The site on this DUF86 domain-containing protein from Euryarchaeota is helical and largely polar. Acidic side chains lie among arginines, amides and a few hydrophobic groups, so a binder must bury surface while compensating for the water it strips from charged residues. The binder here is an antibody Fv. All structures and binding effects described are computed, not measured.

Target sequence: MIHTHPIRSEKIRFLLSEIDLSLSIIQDNLPVTDDYDEFINLGLLKDGLYKRLEYILQSIFDICAILNRDLKLGVPMNDDDIIGNLVKSGYLDPEMGELLKDMKGLRNILVHQYGKINDVLVFDVLKTQLNDISAISEHLNRIISTNHS

Starting design: VH: EVQLQESGPSLVKPSQTLSLTCSVTGDSITSESWSWIRKFPGNKLEYMGYIDFSGFTEYHPSLKSRISITRDTSKNQHYLQLSSVTTEDTATYYCANSKGEYWGEGTLVTVSA VL: DIVLTQSPATLSVTPGDSVSLSCRASQSVYHELHWYQQKSHESPRLLIKYISLRVSGIPSRFSGSGSGTDFTLSINSVETEDFGMYFCQQSLEWPWTFGGGTKLEIK

A model of the two together, with the target as the first chain:
Amino acid sequence: MIHTHPIRSEKIRFLLSEIDLSLSIIQDNLPVTDDYDEFINLGLLKDGLYKRLEYILQSIFDICAILNRDLKLGVPMNDDDIIGNLVKSGYLDPEMGELLKDMKGLRNILVHQYGKINDVLVFDVLKTQLNDISAISEHLNRIISTNHS
Amino acid sequence: EVQLQESGPSLVKPSQTLSLTCSVTGDSITSESWSWIRKFPGNKLEYMGYIDFSGFTEYHPSLKSRISITRDTSKNQHYLQLSSVTTEDTATYYCANSKGEYWGEGTLVTVSA
Amino acid sequence: DIVLTQSPATLSVTPGDSVSLSCRASQSVYHELHWYQQKSHESPRLLIKYISLRVSGIPSRFSGSGSGTDFTLSINSVETEDFGMYFCQQSLEWPWTFGGGTKLEIK
Repeated sequence: MIHTHPIRSEKIRFLLSEIDLSLSIIQDNLPVTDDYDEFINLGLLKDGLYKRLEYILQSIFDICAILNRDLKLGVPMNDDDIIGNLVKSGYLDPEMGELLKDMKGLRNILVHQYGKINDVLVFDVLKTQLNDISAISEHLNRIISTNHS
Repeated sequence: EVQLQESGPSLVKPSQTLSLTCSVTGDSITSESWSWIRKFPGNKLEYMGYIDFSGFTEYHPSLKSRISITRDTSKNQHYLQLSSVTTEDTATYYCANSKGEYWGEGTLVTVSA
Repeated sequence: DIVLTQSPATLSVTPGDSVSLSCRASQSVYHELHWYQQKSHESPRLLIKYISLRVSGIPSRFSGSGSGTDFTLSINSVETEDFGMYFCQQSLEWPWTFGGGTKLEIK
């Protein structure tokens, strides 16, 4: 007999571990210095960093979409409602919601504007916002731990 | 280069509060998550708790009634307090970044009457 | 709590031997399995993160493998500086936990 949980925690935990692995790979491959010229000259490695960042962001939003459905916060929903429902229901605080809105914008740039990506913007995100991404991942993990009783 | 140094007493009496300081140089403590880990006699390692870059803390369930992890960002230090100690708290205490890349040298704390 | 069971407890070898250290998790930890070395009177040193990613500066004779609940740290041609304790550690679920360790000692 299969015992079902209110949250698909195994799928979410897999995505969280993929995010953690990808963050580690990005951190290992960023230039040690804040030298933008060093970053722009990484060649294929820069493309890999962009792809890993895109994957992280998509995985975060996939988790948020799963949570919307499994916690019965609203179906169907558009992209804006995914974040809003989690904040309104108290699963995310407003500050985390604002971070996610910023990350949604970045994900859309990475997915749709690949040949026109602003390298300065992405470099800034990679150098200054990986801790914010990690905090989002940790917070999502705490949500499933609390609801996986 | 990031370096961590634990400091505090090496001998504490039962029922007292163990207080340790982790001093960090070469990076800001607000850029990382920082953990306290202890190693018991017999080589058992235990995460005690962590404080993340935003100041959020999480503690081992067995310790949460008597542990506190705090920080002072102006001194680039974070602190461990463990109240009501017993001889079972005798261990080597380490601070580390939570990713495990940087560890302090460790400090042996003996709890004895 | 996720329990990590390491075996053997002690492994006695001669320099030049190749060895494998086992870590078994009580539930799947996905990619969240890491390996540490601790020599006498030293702090733990991270060797392998996320199952198989060798940390910068770690010799290529160290490698990690496995998936799900079964993981292996391999040391190809053990050197004299490799003797000490080896711990696996999971970061999937708080509290994060270490295995009981394997002591690698000279035969």

The prefixes H: and L: mark the binder's heavy and light chains, and unprefixed residues belong to the target. Numbering is sequential along each chain.

## Variant 1: L:K49->R and L:Y50->N

Together, L:K49->R and L:Y50->N are predicted to weaken binding greatly. In the starting design, framework residue L:K49 hydrogen-bonds to S24 and forms a salt bridge with D28, while L:Y50 in CDR-L2 lies against D20, L21 and S24. The variant cannot be placed reliably on the target. Arginine keeps the charge, so the missing ring is a plausible cause, but the two effects are not separated.

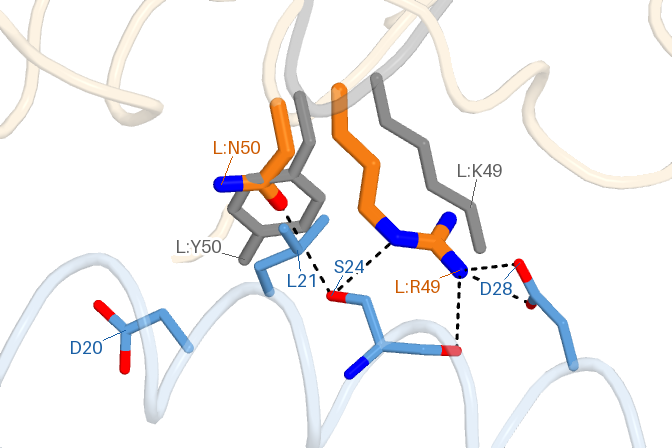
L:K49->R and L:Y50->N near D20, L21, S24 and D28, with old side chains gray, new ones orange and target residues blue. Throughout, dashed lines are the polar contacts of just the one model drawn; the description keeps to bonds found in a majority of the models.

## Variant 2: H:E58->D

The predicted affinity with H:E58->D roughly equals that of the starting design, which is retained. Neither acid makes a persistent target contact from this CDR-H2 position, so shortening the side chain appears to cost little.

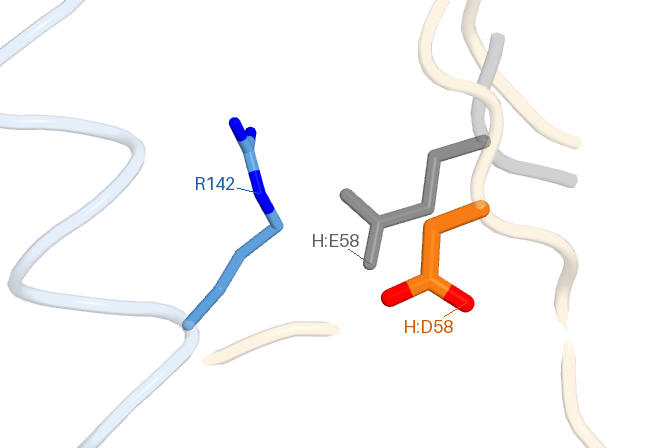
H:E58->D with target residue R142.

## Variant 3: L:Y30->F and L:L92->D

The variant with L:Y30->F and L:L92->D is modelled to engage the target far less strongly than the starting design. L:Y30 in CDR-L1 originally rests on R13 and F14 and hydrogen-bonds to the E10 backbone, while L:L92 in CDR-L3 only grazes R13 and N141. No dependable binding geometry emerges for the variant. Removing the hydroxyl, adding a charge or both could be responsible.

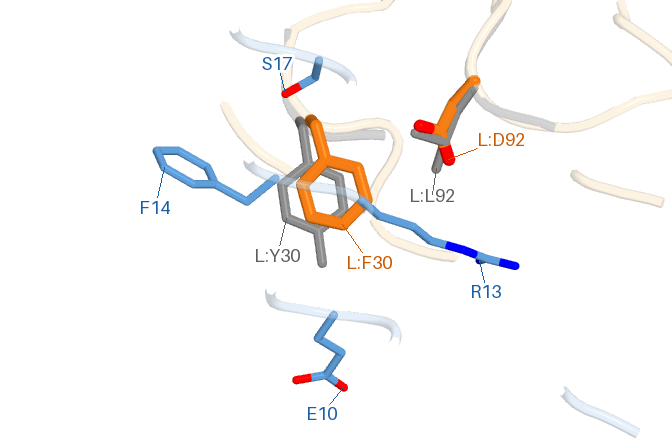
L:Y30->F and L:L92->D, laid onto the earlier design's pose beside E10, R13, F14 and S17.

## Variant 4: H:F53->P and H:S98->N

With H:F53->P and H:S98->N, the Fv is a stronger predicted binder and becomes the best design so far. Proline in CDR-H2 gives up the phenylalanine's packing against N131 and A135, and neither H:S98 nor H:N98 in CDR-H3 holds a steady contact at this stage. Elsewhere, L:H31 gains a backbone hydrogen bond to S17, and H:K99 loses its bond to Q27. These contacts do not readily explain the gain, and neither substitution can be credited alone.

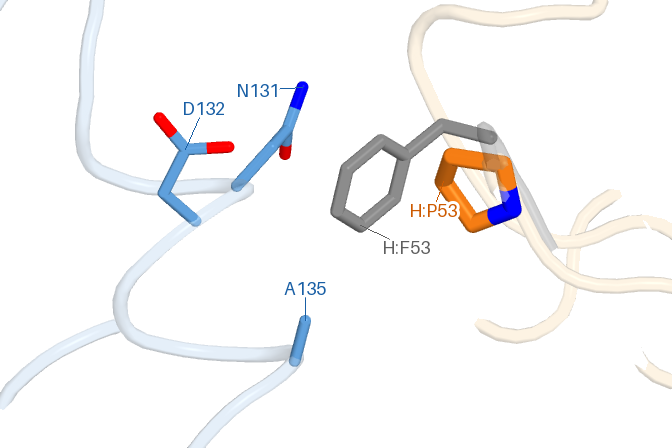
H:F53->P with target residues N131, D132 and A135.

## Variant 5: L:Y50->S

Grafting L:Y50->S onto the best design so far is predicted to loosen its grip sharply. Tyrosine covers D20, L21 and S24, whereas serine scarcely reaches L21 and S24. L:H31 also stops packing against E18, and L:K49 trades its hydrogen bond to S24 for simple packing. The ring probably both covers this stretch of helix and supports neighbouring contacts.

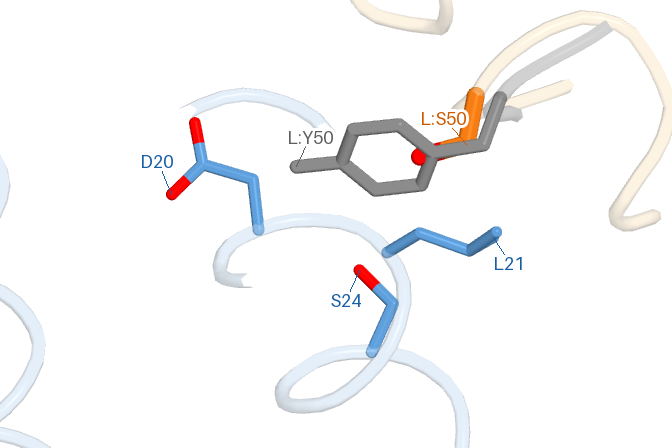
L:Y50->S with target residues D20, L21 and S24.

## Variant 6: H:S31->T

H:S31->T can be read as an approximately neutral substitution for predicted binding, and it is not kept. This CDR-H1 residue hydrogen-bonds to N131 through its backbone, which threonine does just as serine does.

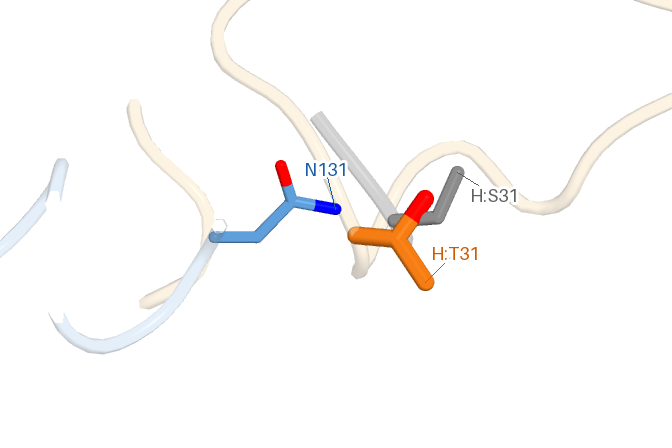
H:S31->T with target residue N131.

## Variant 7: H:S31->Q

H:S31->Q is predicted to leave binding about unchanged, and serine stays. Glutamine loses the backbone hydrogen bond and only brushes N131, which suggests that this bond contributes little.

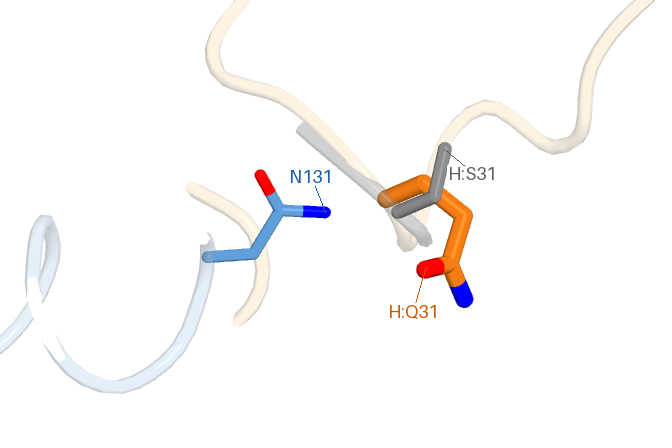
H:S31->Q with target residue N131.

## Variant 8: H:S31->T and L:Y50->S

The computed affinity with H:S31->T and L:Y50->S trails far behind that of the best design so far. H:T31 preserves the backbone bond to N131, but L:S50 again makes only glancing contact with L21 and S24. L:H31 loses its packing against S17 and E18, and L:K49 its hydrogen bond to S24. Since each substitution has been tried alone, the loss can reasonably be assigned to removing the tyrosine.

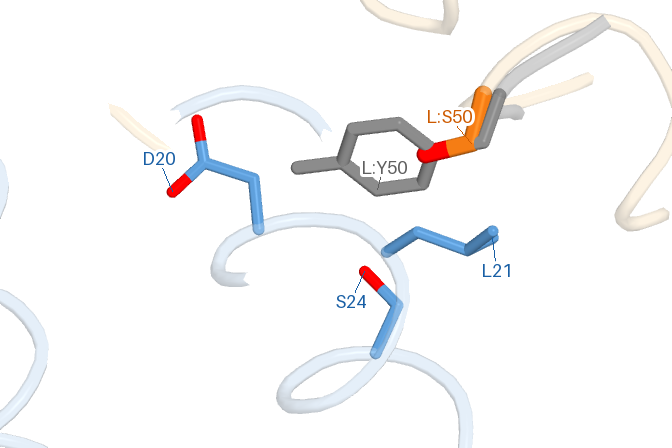
L:Y50->S beside target residues D20, L21 and S24.

## Variant 9: L:Y30->F

The L:Y30->F variant is expected to engage the target far less strongly than the best design so far. The tyrosine lies across R13, F14 and S17, and with phenylalanine the complex has no reliable arrangement. Only the hydroxyl is removed, so it appears important. Its bond to E10 in the starting design offers a possible reason, but that bond is not evident in the immediate parent, leaving the explanation incomplete.

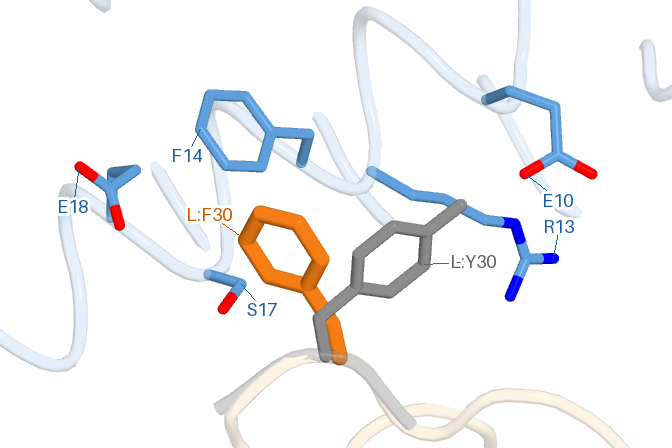
L:Y30->F, laid onto the earlier design's pose beside E10, R13, F14, S17 and E18.

## Variant 10: H:D52->P and L:Y50->K

With H:D52->P and L:Y50->K, the Fv is a much weaker predicted binder, and its position on the target is uncertain. Proline removes a CDR-H2 carboxylate that pairs with R142, although it also sits near the like-charged E138. Lysine might in principle complement D20, but it lacks the flat face that tyrosine presents to D20, L21 and S24. Either change may contribute.

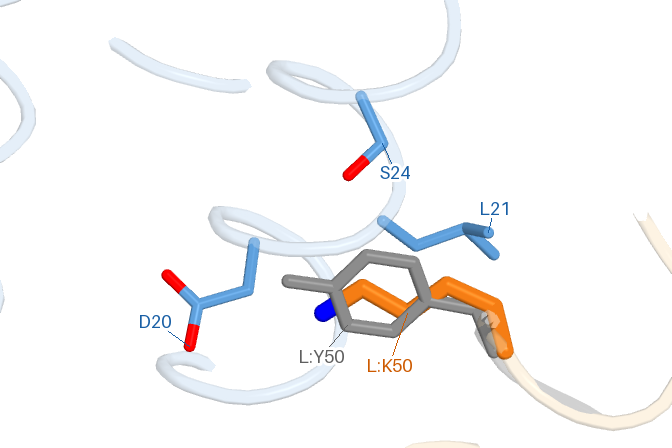
L:Y50->K with target residues D20, L21 and S24.

## Variant 11: H:D52->Y and L:E93->D

Adding H:D52->Y and L:E93->D to the best design so far loosens its modelled grip. H:Y52 lies against E138, H139 and R142 and hydrogen-bonds to the E138 backbone, but forfeits the salt bridge to R142. In CDR-L3, L:D93 keeps the salt bridge to R13 and adds packing there. Elsewhere, H:E58 pairs with R142, H:P53 meets A135 and H:K99 bonds to N131. The added contacts do not explain the decline, and they show that a busier interface need not be a better one.

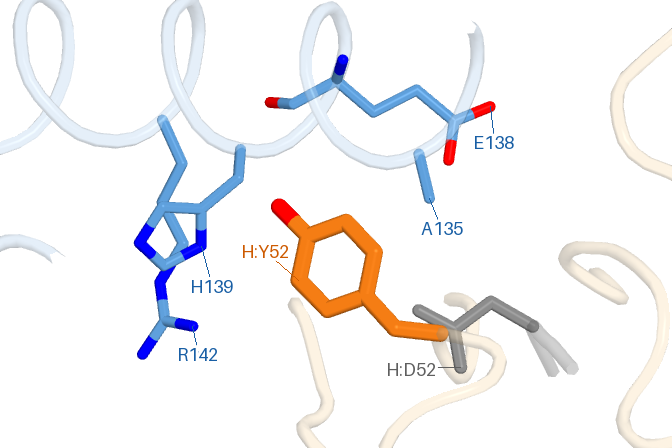
H:D52->Y with target residues A135, E138, H139 and R142.

## Variant 12: L:E93->Y

L:E93->Y amounts to an upgrade in predicted binding and is carried forward. The glutamate's salt bridge with R13 gives way to a tyrosine that rests against R13 and hydrogen-bonds to E10. An exposed salt bridge often yields little net energy, so a ring that covers the arginine and offers a hydroxyl to the nearby acid may suit this patch better.

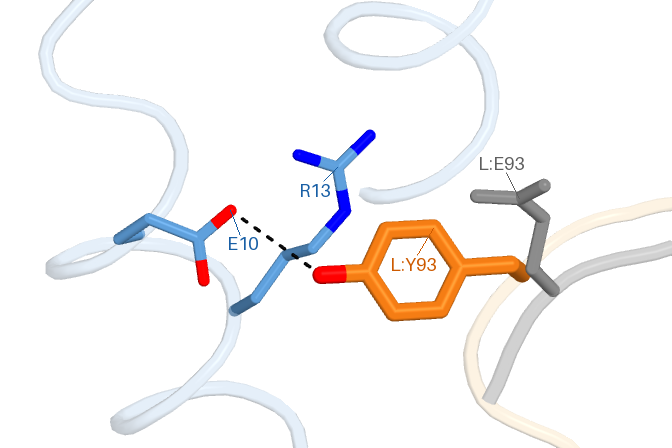
L:E93->Y with target residues E10 and R13.

## Variant 13: L:E32->N and L:L33->F

L:E32->N and L:L33->F, both in CDR-L1, are together predicted to strengthen binding, and both are kept. L:E32 presses against S17 and D20, bringing negative charges together. Neutral L:N32 still lies against S17 and hydrogen-bonds to both residues. Neither L:L33 nor L:F33 contacts the target steadily. L:L92 gains a backbone bond to R13, while L:L53 loses contact with L21. Relief of charge repulsion is a likely explanation, although an indirect effect of the phenylalanine cannot be excluded.

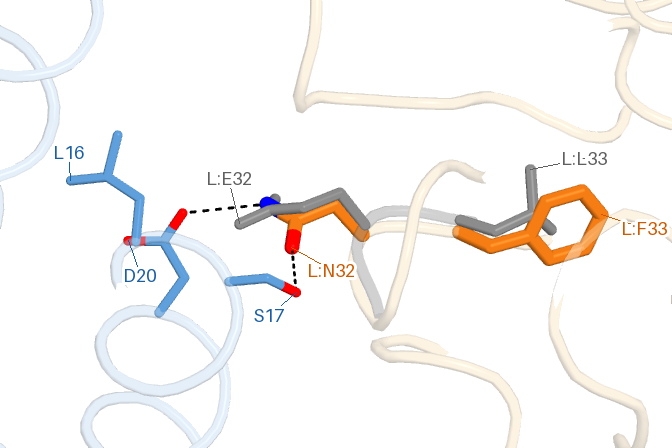
L:E32->N and L:L33->F with target residues L16, S17 and D20.

## Variant 14: L:L92->H

The predicted affinity with L:L92->H falls far below that of the best design so far. Histidine retains the packing against R13 and the backbone bond to N141, but loses the backbone bond to R13. L:Y30 and L:Y93 both lose hydrogen bonds to E10. H:N98 loses a bond it has by now formed with E138, and H:D52 comes close to that acid. Such scattered changes suggest that histidine shifts how the whole Fv sits.

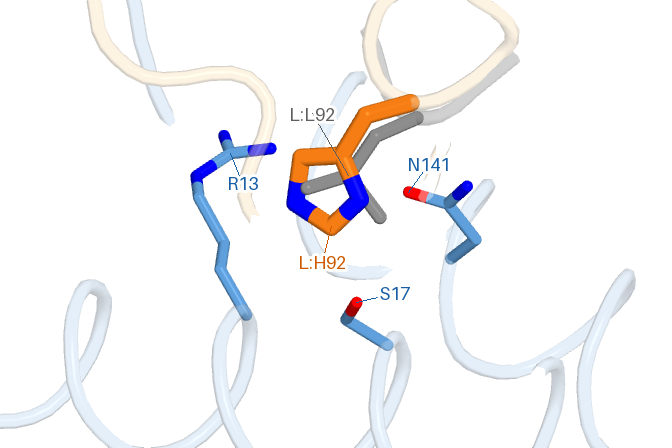
L:L92->H with target residues R13, S17 and N141.

## Variant 15: L:Y30->W and L:Y50->N

The variant with L:Y30->W and L:Y50->N is modelled to engage the target less strongly than the best design so far. Tryptophan stays against F14 and S17 but gives up the R13 packing and the E10 hydrogen bond. L:N50 touches L21 and bonds to S24 without covering D20. Hydrogen bonds from L:H31 and L:N32 to S17, and from L:K49 to S24, also disappear. Each replacement seems to reproduce only part of its tyrosine's role, though their separate costs are unknown.

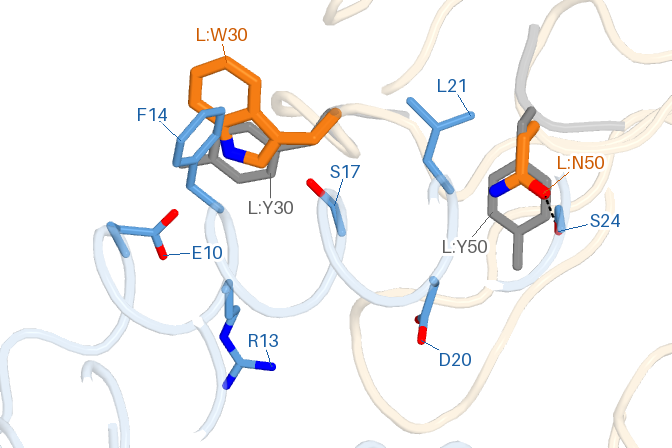
L:Y30->W and L:Y50->N with target residues E10, R13, F14, S17, D20, L21 and S24.

## Variant 16: H:N98->D and L:L92->V

With H:N98->D and L:L92->V, the Fv is a weaker predicted binder than the best design so far. H:D98 replaces a hydrogen bond to E138 with a nearby like charge. The shorter L:V92 only skims R13 and N141, losing the backbone bonds to both. Contacts of H:P53 with A135, H:E58 with R142 and H:K99 with N131 also lapse, while L:L53 regains L21. Repulsion and poorer fit are both plausible causes.

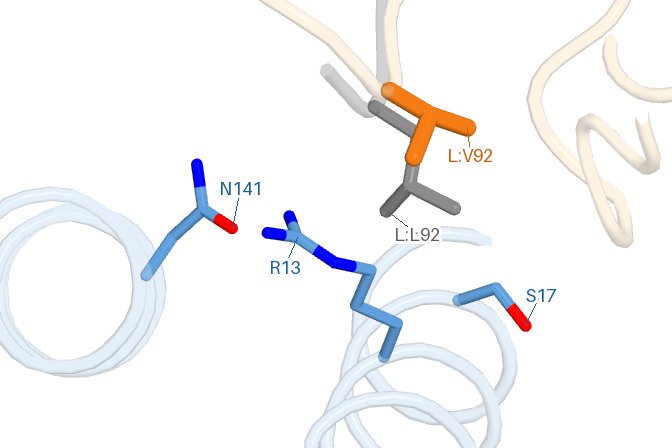
L:L92->V with target residues R13, S17 and N141.

## The final design and the target's preferences

The best design overall is variant 13, which carries H:F53->P, H:S98->N, L:E32->N, L:L33->F and L:E93->Y. It is predicted to bind far better than the starting design, and its interface is modelled with confidence.

Final design: VH: EVQLQESGPSLVKPSQTLSLTCSVTGDSITSESWSWIRKFPGNKLEYMGYIDPSGFTEYHPSLKSRISITRDTSKNQHYLQLSSVTTEDTATYYCANNKGEYWGEGTLVTVSA VL: DIVLTQSPATLSVTPGDSVSLSCRASQSVYHNFHWYQQKSHESPRLLIKYISLRVSGIPSRFSGSGSGTDFTLSINSVETEDFGMYFCQQSLYWPWTFGGGTKLEIK

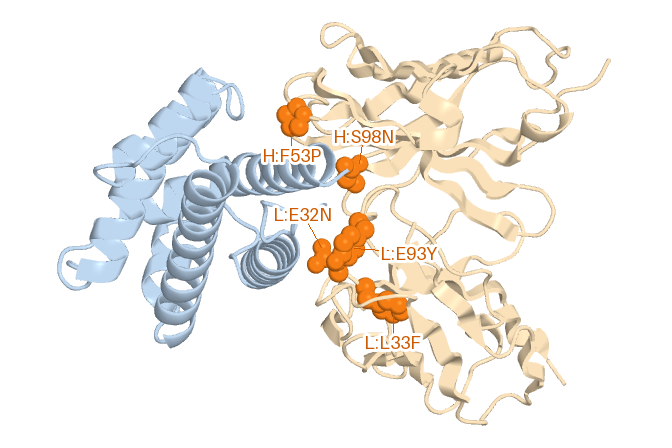
The final complex, with the target pale blue, the binder pale orange and side chains that differ from the start as orange spheres.

The predictions favor light-chain tyrosines along the helix from E10 to S24. L:Y30 and L:Y93 combine packing at R13 with hydrogen bonds to E10, and L:Y50 covers D20, L21 and S24. Leucine is preferred at L:92, where the backbone bonds to R13 and N141. L:H31 against S17, E18 and L21, and L:K49 at S24 and D28, complete this surface, although neither is tested alone.

Facing the acids D20 and E138, the predictions favor neutral hydrogen-bonding residues, L:N32 and H:N98, while H:D52 pairs with R142 and H:P53 rests on A135. The evidence for these positions comes from paired substitutions. H:S31 and H:E58 tolerate the replacements tried. The changes to avoid, by these predictions, are shrinking L:Y50, removing the hydroxyl of L:Y30, putting histidine at L:92 and, probably, placing a carboxylate at L:32 or H:98, directly opposite a target acid.